Residue replacements in a nanobody directed at SdhE

The target is the FAD assembly factor SdhE from an unclassified Devosia.

Target sequence: MTAGEEIAIRRKRLRYRAWHRGTKEMDLVLGPFADAHLENYDEAQLDKLEALMNEEDPPLLKWVLRQEEPPAHVDRSFLDLLIADHEARVAR

Starting nanobody, numbered sequentially along the chain: QVQLQESGGGLVQAGGSLRLSCAASGSISSISVLGWYRQAPGKLRELVAAINSDGFTIYADSVKGRFTISRDNAKNTVYLQMNSLKAEDTAVYYCNALESSGGRIDQYWGQGTQVTVSS

Computed backbone of the complex, before any changes:
Amino acid sequence: MTAGEEIAIRRKRLRYRAWHRGTKEMDLVLGPFADAHLENYDEAQLDKLEALMNEEDPPLLKWVLRQEEPPAHVDRSFLDLLIADHEARVAR
Amino acid sequence: QVQLQESGGGLVQAGGSLRLSCAASGSISSISVLGWYRQAPGKLRELVAAINSDGFTIYADSVKGRFTISRDNAKNTVYLQMNSLKAEDTAVYYCNALESSGGRIDQYWGQGTQVTVSS
Repeated sequence: MTAGEEIAIRRKRLRYRAWHRGTKEMDLVLGPFADAHLENYDEAQLDKLEALMNEEDPPLLKWVLRQEEPPAHVDRSFLDLLIADHEARVAR
Repeated sequence: QVQLQESGGGLVQAGGSLRLSCAASGSISSISVLGWYRQAPGKLRELVAAINSDGFTIYADSVKGRFTISRDNAKNTVYLQMNSLKAEDTAVYYCNALESSGGRIDQYWGQGTQVTVSS
């Protein structure tokens, strides 16, 4: 398996995880983001997305909706990019 | 507090290119995301592209492959290279900054720069 095939498999796996969170709200936060952006992400960008997807969904949704401050271990600049994408899709 | 100043807008023929610049000044160390939005007459403001402090990017589907966002941290400037311009790209383009500090997210907007694409 080549390095190019390995990253393509990882993108598909992360896209699947993004769409299968168990709630509509979280699917609609992460799924469209993955569909739109993961195709061009390198390993470092996939690591950032995976770290967010490894968080529990109840607190992650509160961070995305700006209802709770994320803890210090969360990559704030990547989370803010996810928030910007989500807010752009839901149109005010 | 952050101040944003756009430049580089103008009139261009369809198929042409423009490069927008947005200079950020003030307390810029806590800016987490810089972005470009656009608003055409009678339409809602929409995200075009954004870039975070680590250089990670997102793009609207309508501009992928044609527009490239980049930043120069030494100049505190974000750029939007717009290629293969279409009439539908005509809009006022706004620079946006997200400042994340102490659990708060503040947004700052520039005054906008007009981009007009003629056929």

All structures and changes in binding described here are predictions, not measurements.

1. The first trial applies A50G/F56W/L98I to the starting nanobody, the initial reference, and computed binding goes down. In CDR2, W56 keeps the phenylalanine's contacts with target Q45, K48 and F78 and adds A44. G50, like the alanine, only grazes target L81, and I98 in CDR3 only grazes D80 and A84. These contacts do not explain the decline, and the reference stands.

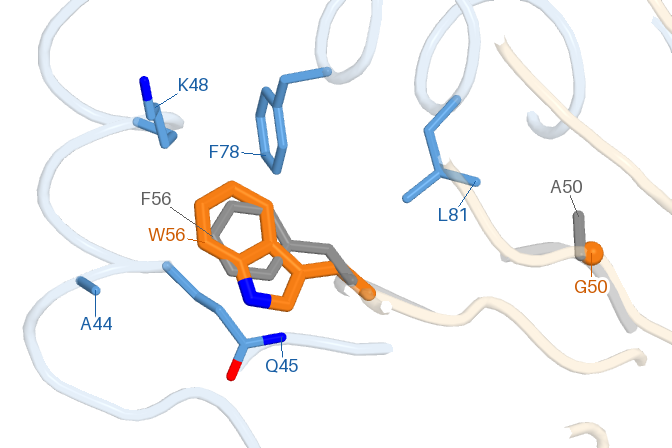
F56W and A50G with target A44, Q45, K48, F78 and L81, showing old side chains in gray, new ones in orange and target residues in blue. These views use one predicted model apiece and draw its polar contacts as dashes; the description keeps to bonds found in a majority of the models.

2. With I51R/I58L, both in CDR2, the design underperforms by a wide margin in silico and is dropped. L58 meets the same target residues as the isoleucine (F33, H37, L81 and D85), and position 51 remains marginal to the interface. The cause may be leucine's different branching, or a charge at position 51, which usually faces the core of a nanobody.

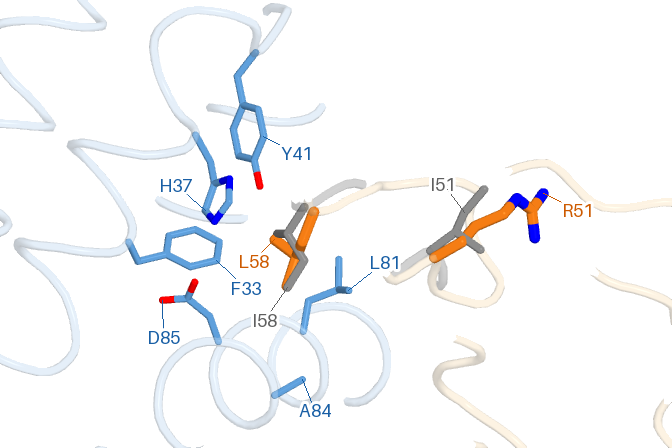
I58L and I51R with target F33, H37, Y41, L81, A84 and D85.

3. N52R/F56L/G103R is far inferior by the score, and no reliable bound structure emerges. In the reference, which is retained, N52 of CDR2 hydrogen-bonds to the backbone of target S77 and lies against L81. Arginine may be too long for this space, although the smaller side chain at 56 and the added bulk at 103 in CDR3 could also contribute.

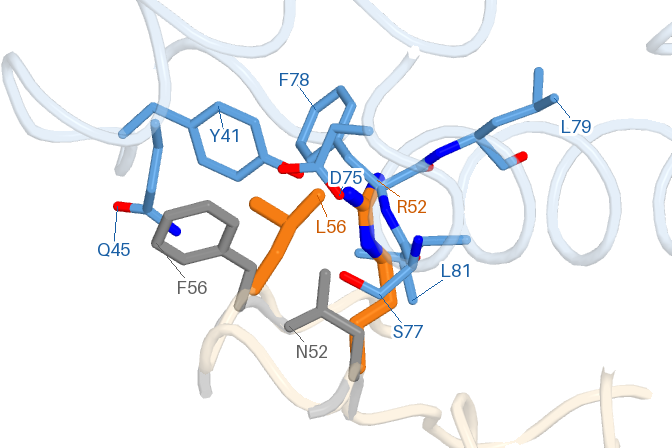
N52R and F56L, laid onto the reference pose, with target Y41, Q45, D75, S77, F78, L79 and L81.

4. Computed binding goes up with S30G/L98I/I105W. In CDR3, I105 rests only on target R66, whereas W105 also reaches I83 and E87 and hydrogen-bonds to D80, as the NH of an indole ring allows. G30 in CDR1 makes no stable contact, and I98 touches the target only lightly. The tryptophan is the likeliest source of the gain, though it is not tested alone. All three replacements enter the reference.

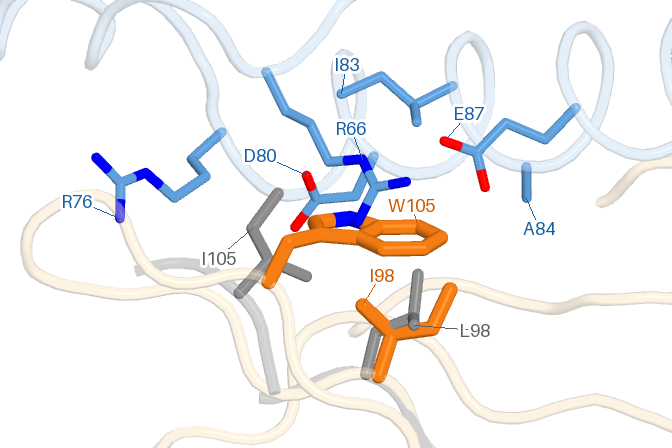
I105W and L98I with target R66, R76, D80, I83, A84 and E87.

5. I51N/S53A/I98T lowers computed binding sharply and is not kept. The binder's A53 hydrogen-bonds to target S77 through its backbone, while T98 loses a slight contact with A84. These small changes hardly account for the result. Swapping two isoleucines for polar residues may instead weaken the nanobody's own packing.

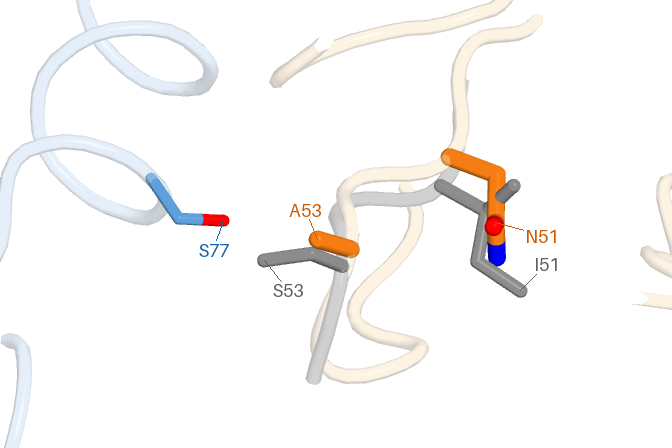
S53A and I51N with target S77.

6. The pair N52H/G103Y is much inferior to the reference by the score and is discarded. The binder's H52 gives up both asparagine hydrogen bonds to target S77 and bonds instead to D75 and the F78 backbone. Y103 settles against target E69. New contacts evidently do not guarantee a gain, and the ring at 52 may fit poorly beside S77.

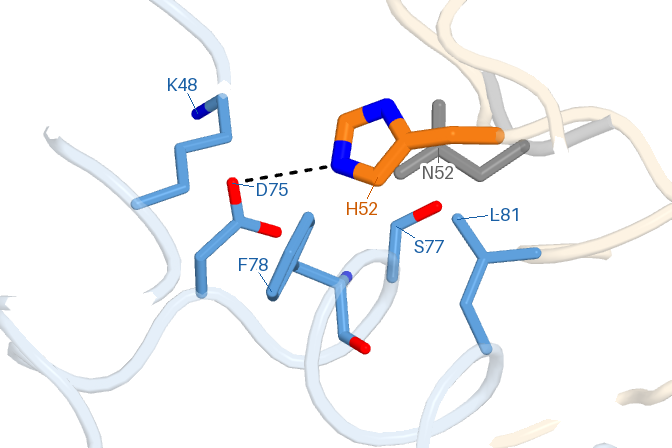
N52H with target K48, D75, S77, F78 and L81.

7. I51V/N52T/S100D leaves computed binding about level, so the reference is unchanged. V51 preserves a branched hydrophobic side chain. T52 still packs against target S77 and L81 without the hydrogen bonds, suggesting that compact size matters more here than those bonds. In CDR3, D100 trades the serine's hydrogen bonds to target R76 and D80 for a salt bridge with R76, but sits near the like charges of E69 and D80. These effects may cancel.

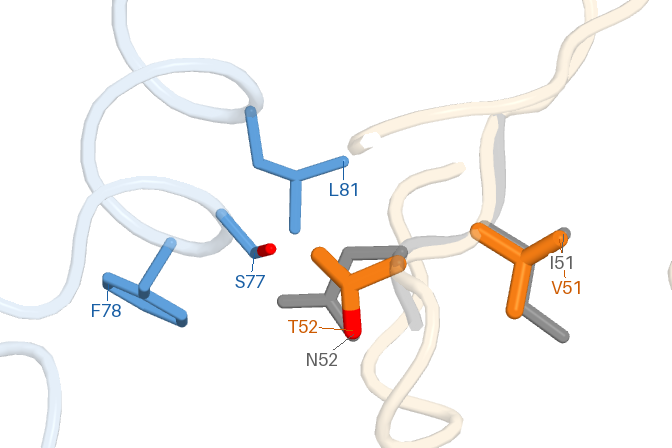
N52T and I51V with target S77, F78 and L81.

8. The F56Y/I58Q variant underperforms in silico and is set aside. The binder's Q58 gains a hydrogen bond to the backbone of target L81 but loses F33 and D85, while Y56 no longer packs against A44. Both replacements add polarity, which may not suit the hydrophobic surface formed by target F33, F78 and L81.

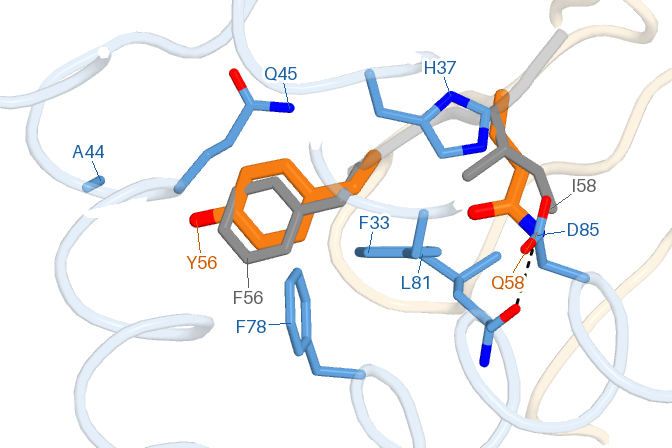
I58Q and F56Y with target F33, H37, A44, Q45, F78, L81 and D85.

9. For S32K/N52R/S100N, computed binding falls steeply and the complex cannot be modelled with confidence. The replacements remove three small side chains that hydrogen-bond to the target: S32 of CDR1 to D80, N52 to S77, and S100 to R76 and D80. As in trial 3, arginine at 52 may cause crowding, but its effect is not isolated. The reference stays.

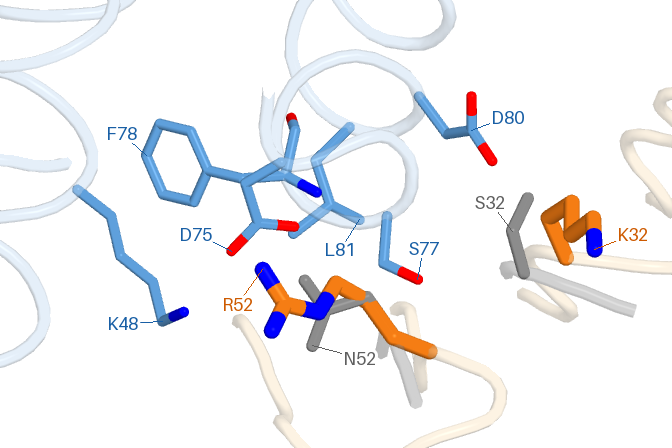
N52R and S32K with target K48, D75, S77, F78, D80 and L81.

10. S32L/A50G/S101A performs far below the reference in silico and is rejected. The binder's L32 packs against target R76 and S77 but cannot hydrogen-bond to D80, and S100 loses its bond to D80 as well. Positions 50 and 101 have little target contact before or after. Depriving the D80 carboxylate of two partners is a plausible cause.

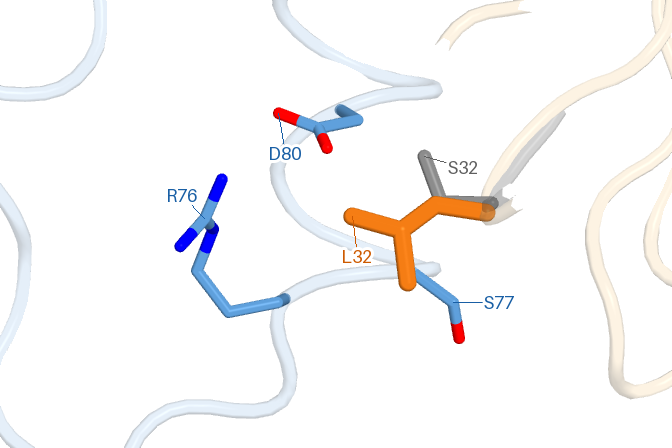
S32L with target R76, S77 and D80.

11. Computed binding goes down with F56K/Y59W/S100D, and none of the three is adopted. The binder's K56 keeps target Q45 and F78 but loses A44 and the similarly charged K48. W59 packs against target H37 and N40 and hydrogen-bonds to the A36 backbone, while framework K64 loses that bond. D100 behaves as in the level trial 7, so the loss of the ring at 56 is a likelier explanation.

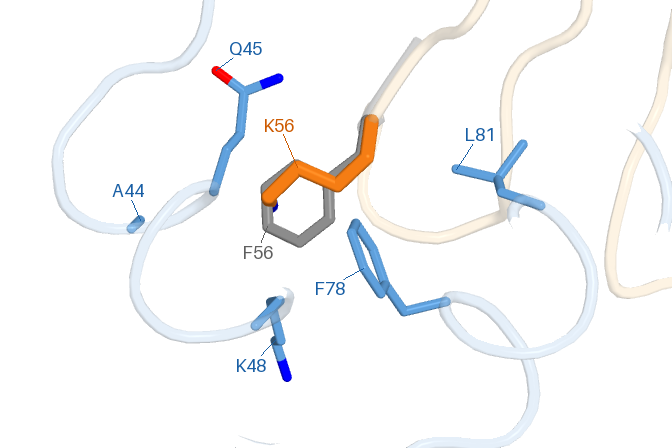
F56K with target A44, Q45, K48, F78 and L81.

12. By the score, I51E/N52Q/G103V is inferior to the reference, which is kept. The longer Q52 reaches target K48 and F78 and hydrogen-bonds to D75 and S77, while V103 meets E68 and E69. The nanobody shifts, however, and its F56 parts from target F78. The added length at 52 may drive this movement, and E51, with no stable target contact, may disturb the fold.

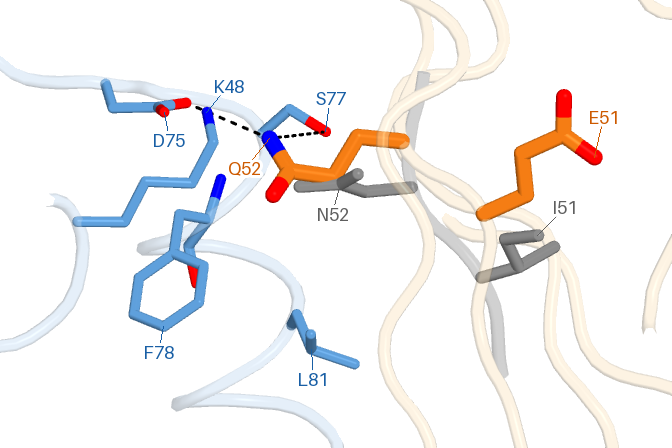
N52Q and I51E with target K48, D75, S77, F78 and L81.

13. The CDR3 pair S101V/G102R outperforms the reference in silico. V101 forms a backbone hydrogen bond to target R76, and I98 now packs against D80, although W105 loses I83. R102 only brushes target E69 and R76, with no salt bridge. The benefit may come from loop shape or from positive charge near an acidic surface. Both replacements are carried forward.

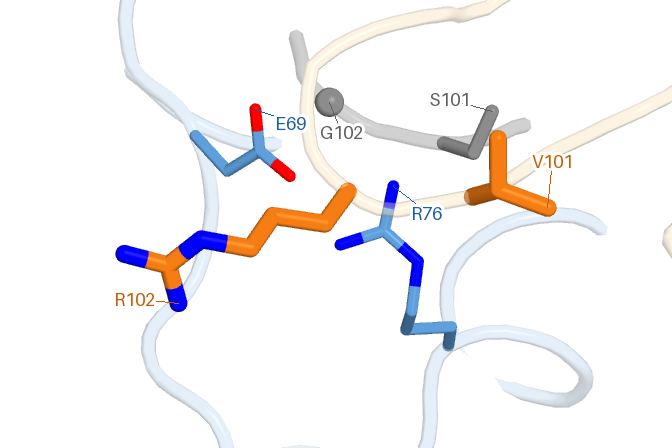
S101V and G102R with target E69 and R76.

14. V33D/T57L/I58V brings a large drop in computed binding, with no dependable pose, and is abandoned. In the reference, V33 of CDR1 lies against target D80 and L81, so an aspartate would be expected to repel the first and pack poorly on the second. V58 also shortens a side chain that spans target F33, H37, L81 and D85. T57 bonds to target Y41 through its backbone, so the effect of leucine there is unclear.

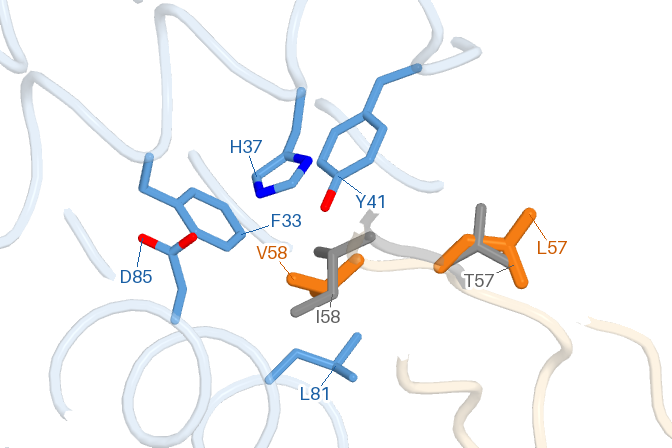
I58V and T57L with target F33, H37, Y41, L81 and D85.

15. With S32G/D54N/I98F, the design is markedly inferior by the score, and the reference holds. The binder's N54 removes a like-charge pairing with target D75, and F98 spreads across R66, D80, I83 and A84. G32, however, loses the hydrogen bond to D80. That loss, shared with trial 10, may outweigh the apparent gains.

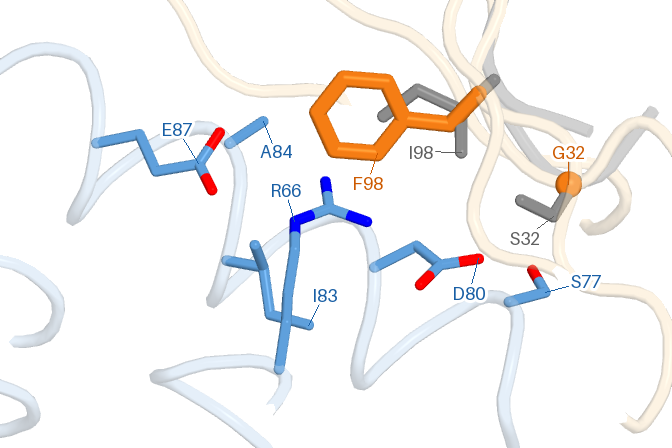
I98F and S32G with target R66, S77, D80, I83, A84 and E87.

16. A50I/R104E underperforms in silico and is not retained. The binder's I50 packs against target L81 and W105 reaches I83 and E87, but I58 loses D85, I98 loses D80, and V101 loses its bond to R76. Bulk at 50 may displace neighboring contacts, while E104 in CDR3 brings negative charge toward an already acidic region of the target.

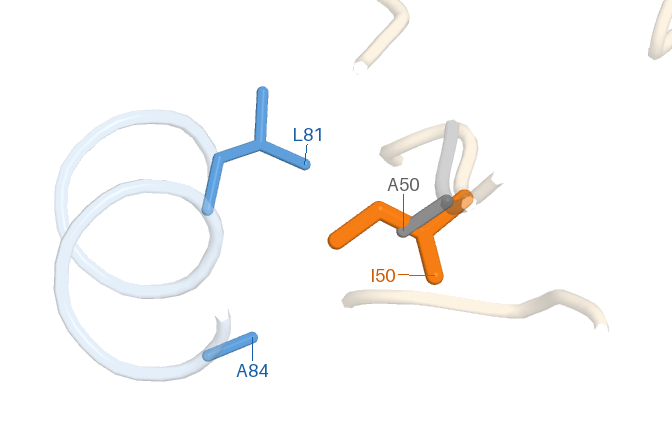
A50I with target L81 and A84.

The best design is the reference from trial 13, carrying S30G/L98I/S101V/G102R/I105W. Its modelled interface is confident, and its computed binding is far above that of the starting nanobody.

Final sequence: QVQLQESGGGLVQAGGSLRLSCAASGSISGISVLGWYRQAPGKLRELVAAINSDGFTIYADSVKGRFTISRDNAKNTVYLQMNSLKAEDTAVYYCNAIESVRGRWDQYWGQGTQVTVSS

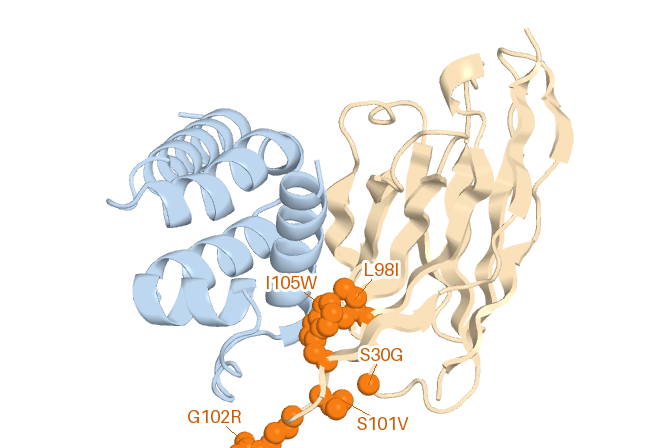
The final complex, with the target in pale blue, the nanobody in pale orange and side chains that differ from the start as orange spheres.

The predictions favor a binder that satisfies the target helix running from R76 to L81. Target D80 takes hydrogen bonds from binder S32, S100 and W105, with the tryptophan also covering R66. Target S77 suits a compact residue at binder position 52, either asparagine or, apparently, threonine. The neighboring hydrophobic surface is best served by binder V33 on L81, F56 on F78, and I58 on F33 and L81. In CDR3, V101 with R102 is preferred beside target R76 and E69.

The predictions disfavor larger residues at binder position 52, loss of the serine at 32, acidic residues at 33 or 104, polar or charged residues at 51, and every alternative tried at 50, 56 and 58. Because all replacements are tested in combination, these preferences for individual positions remain inferences.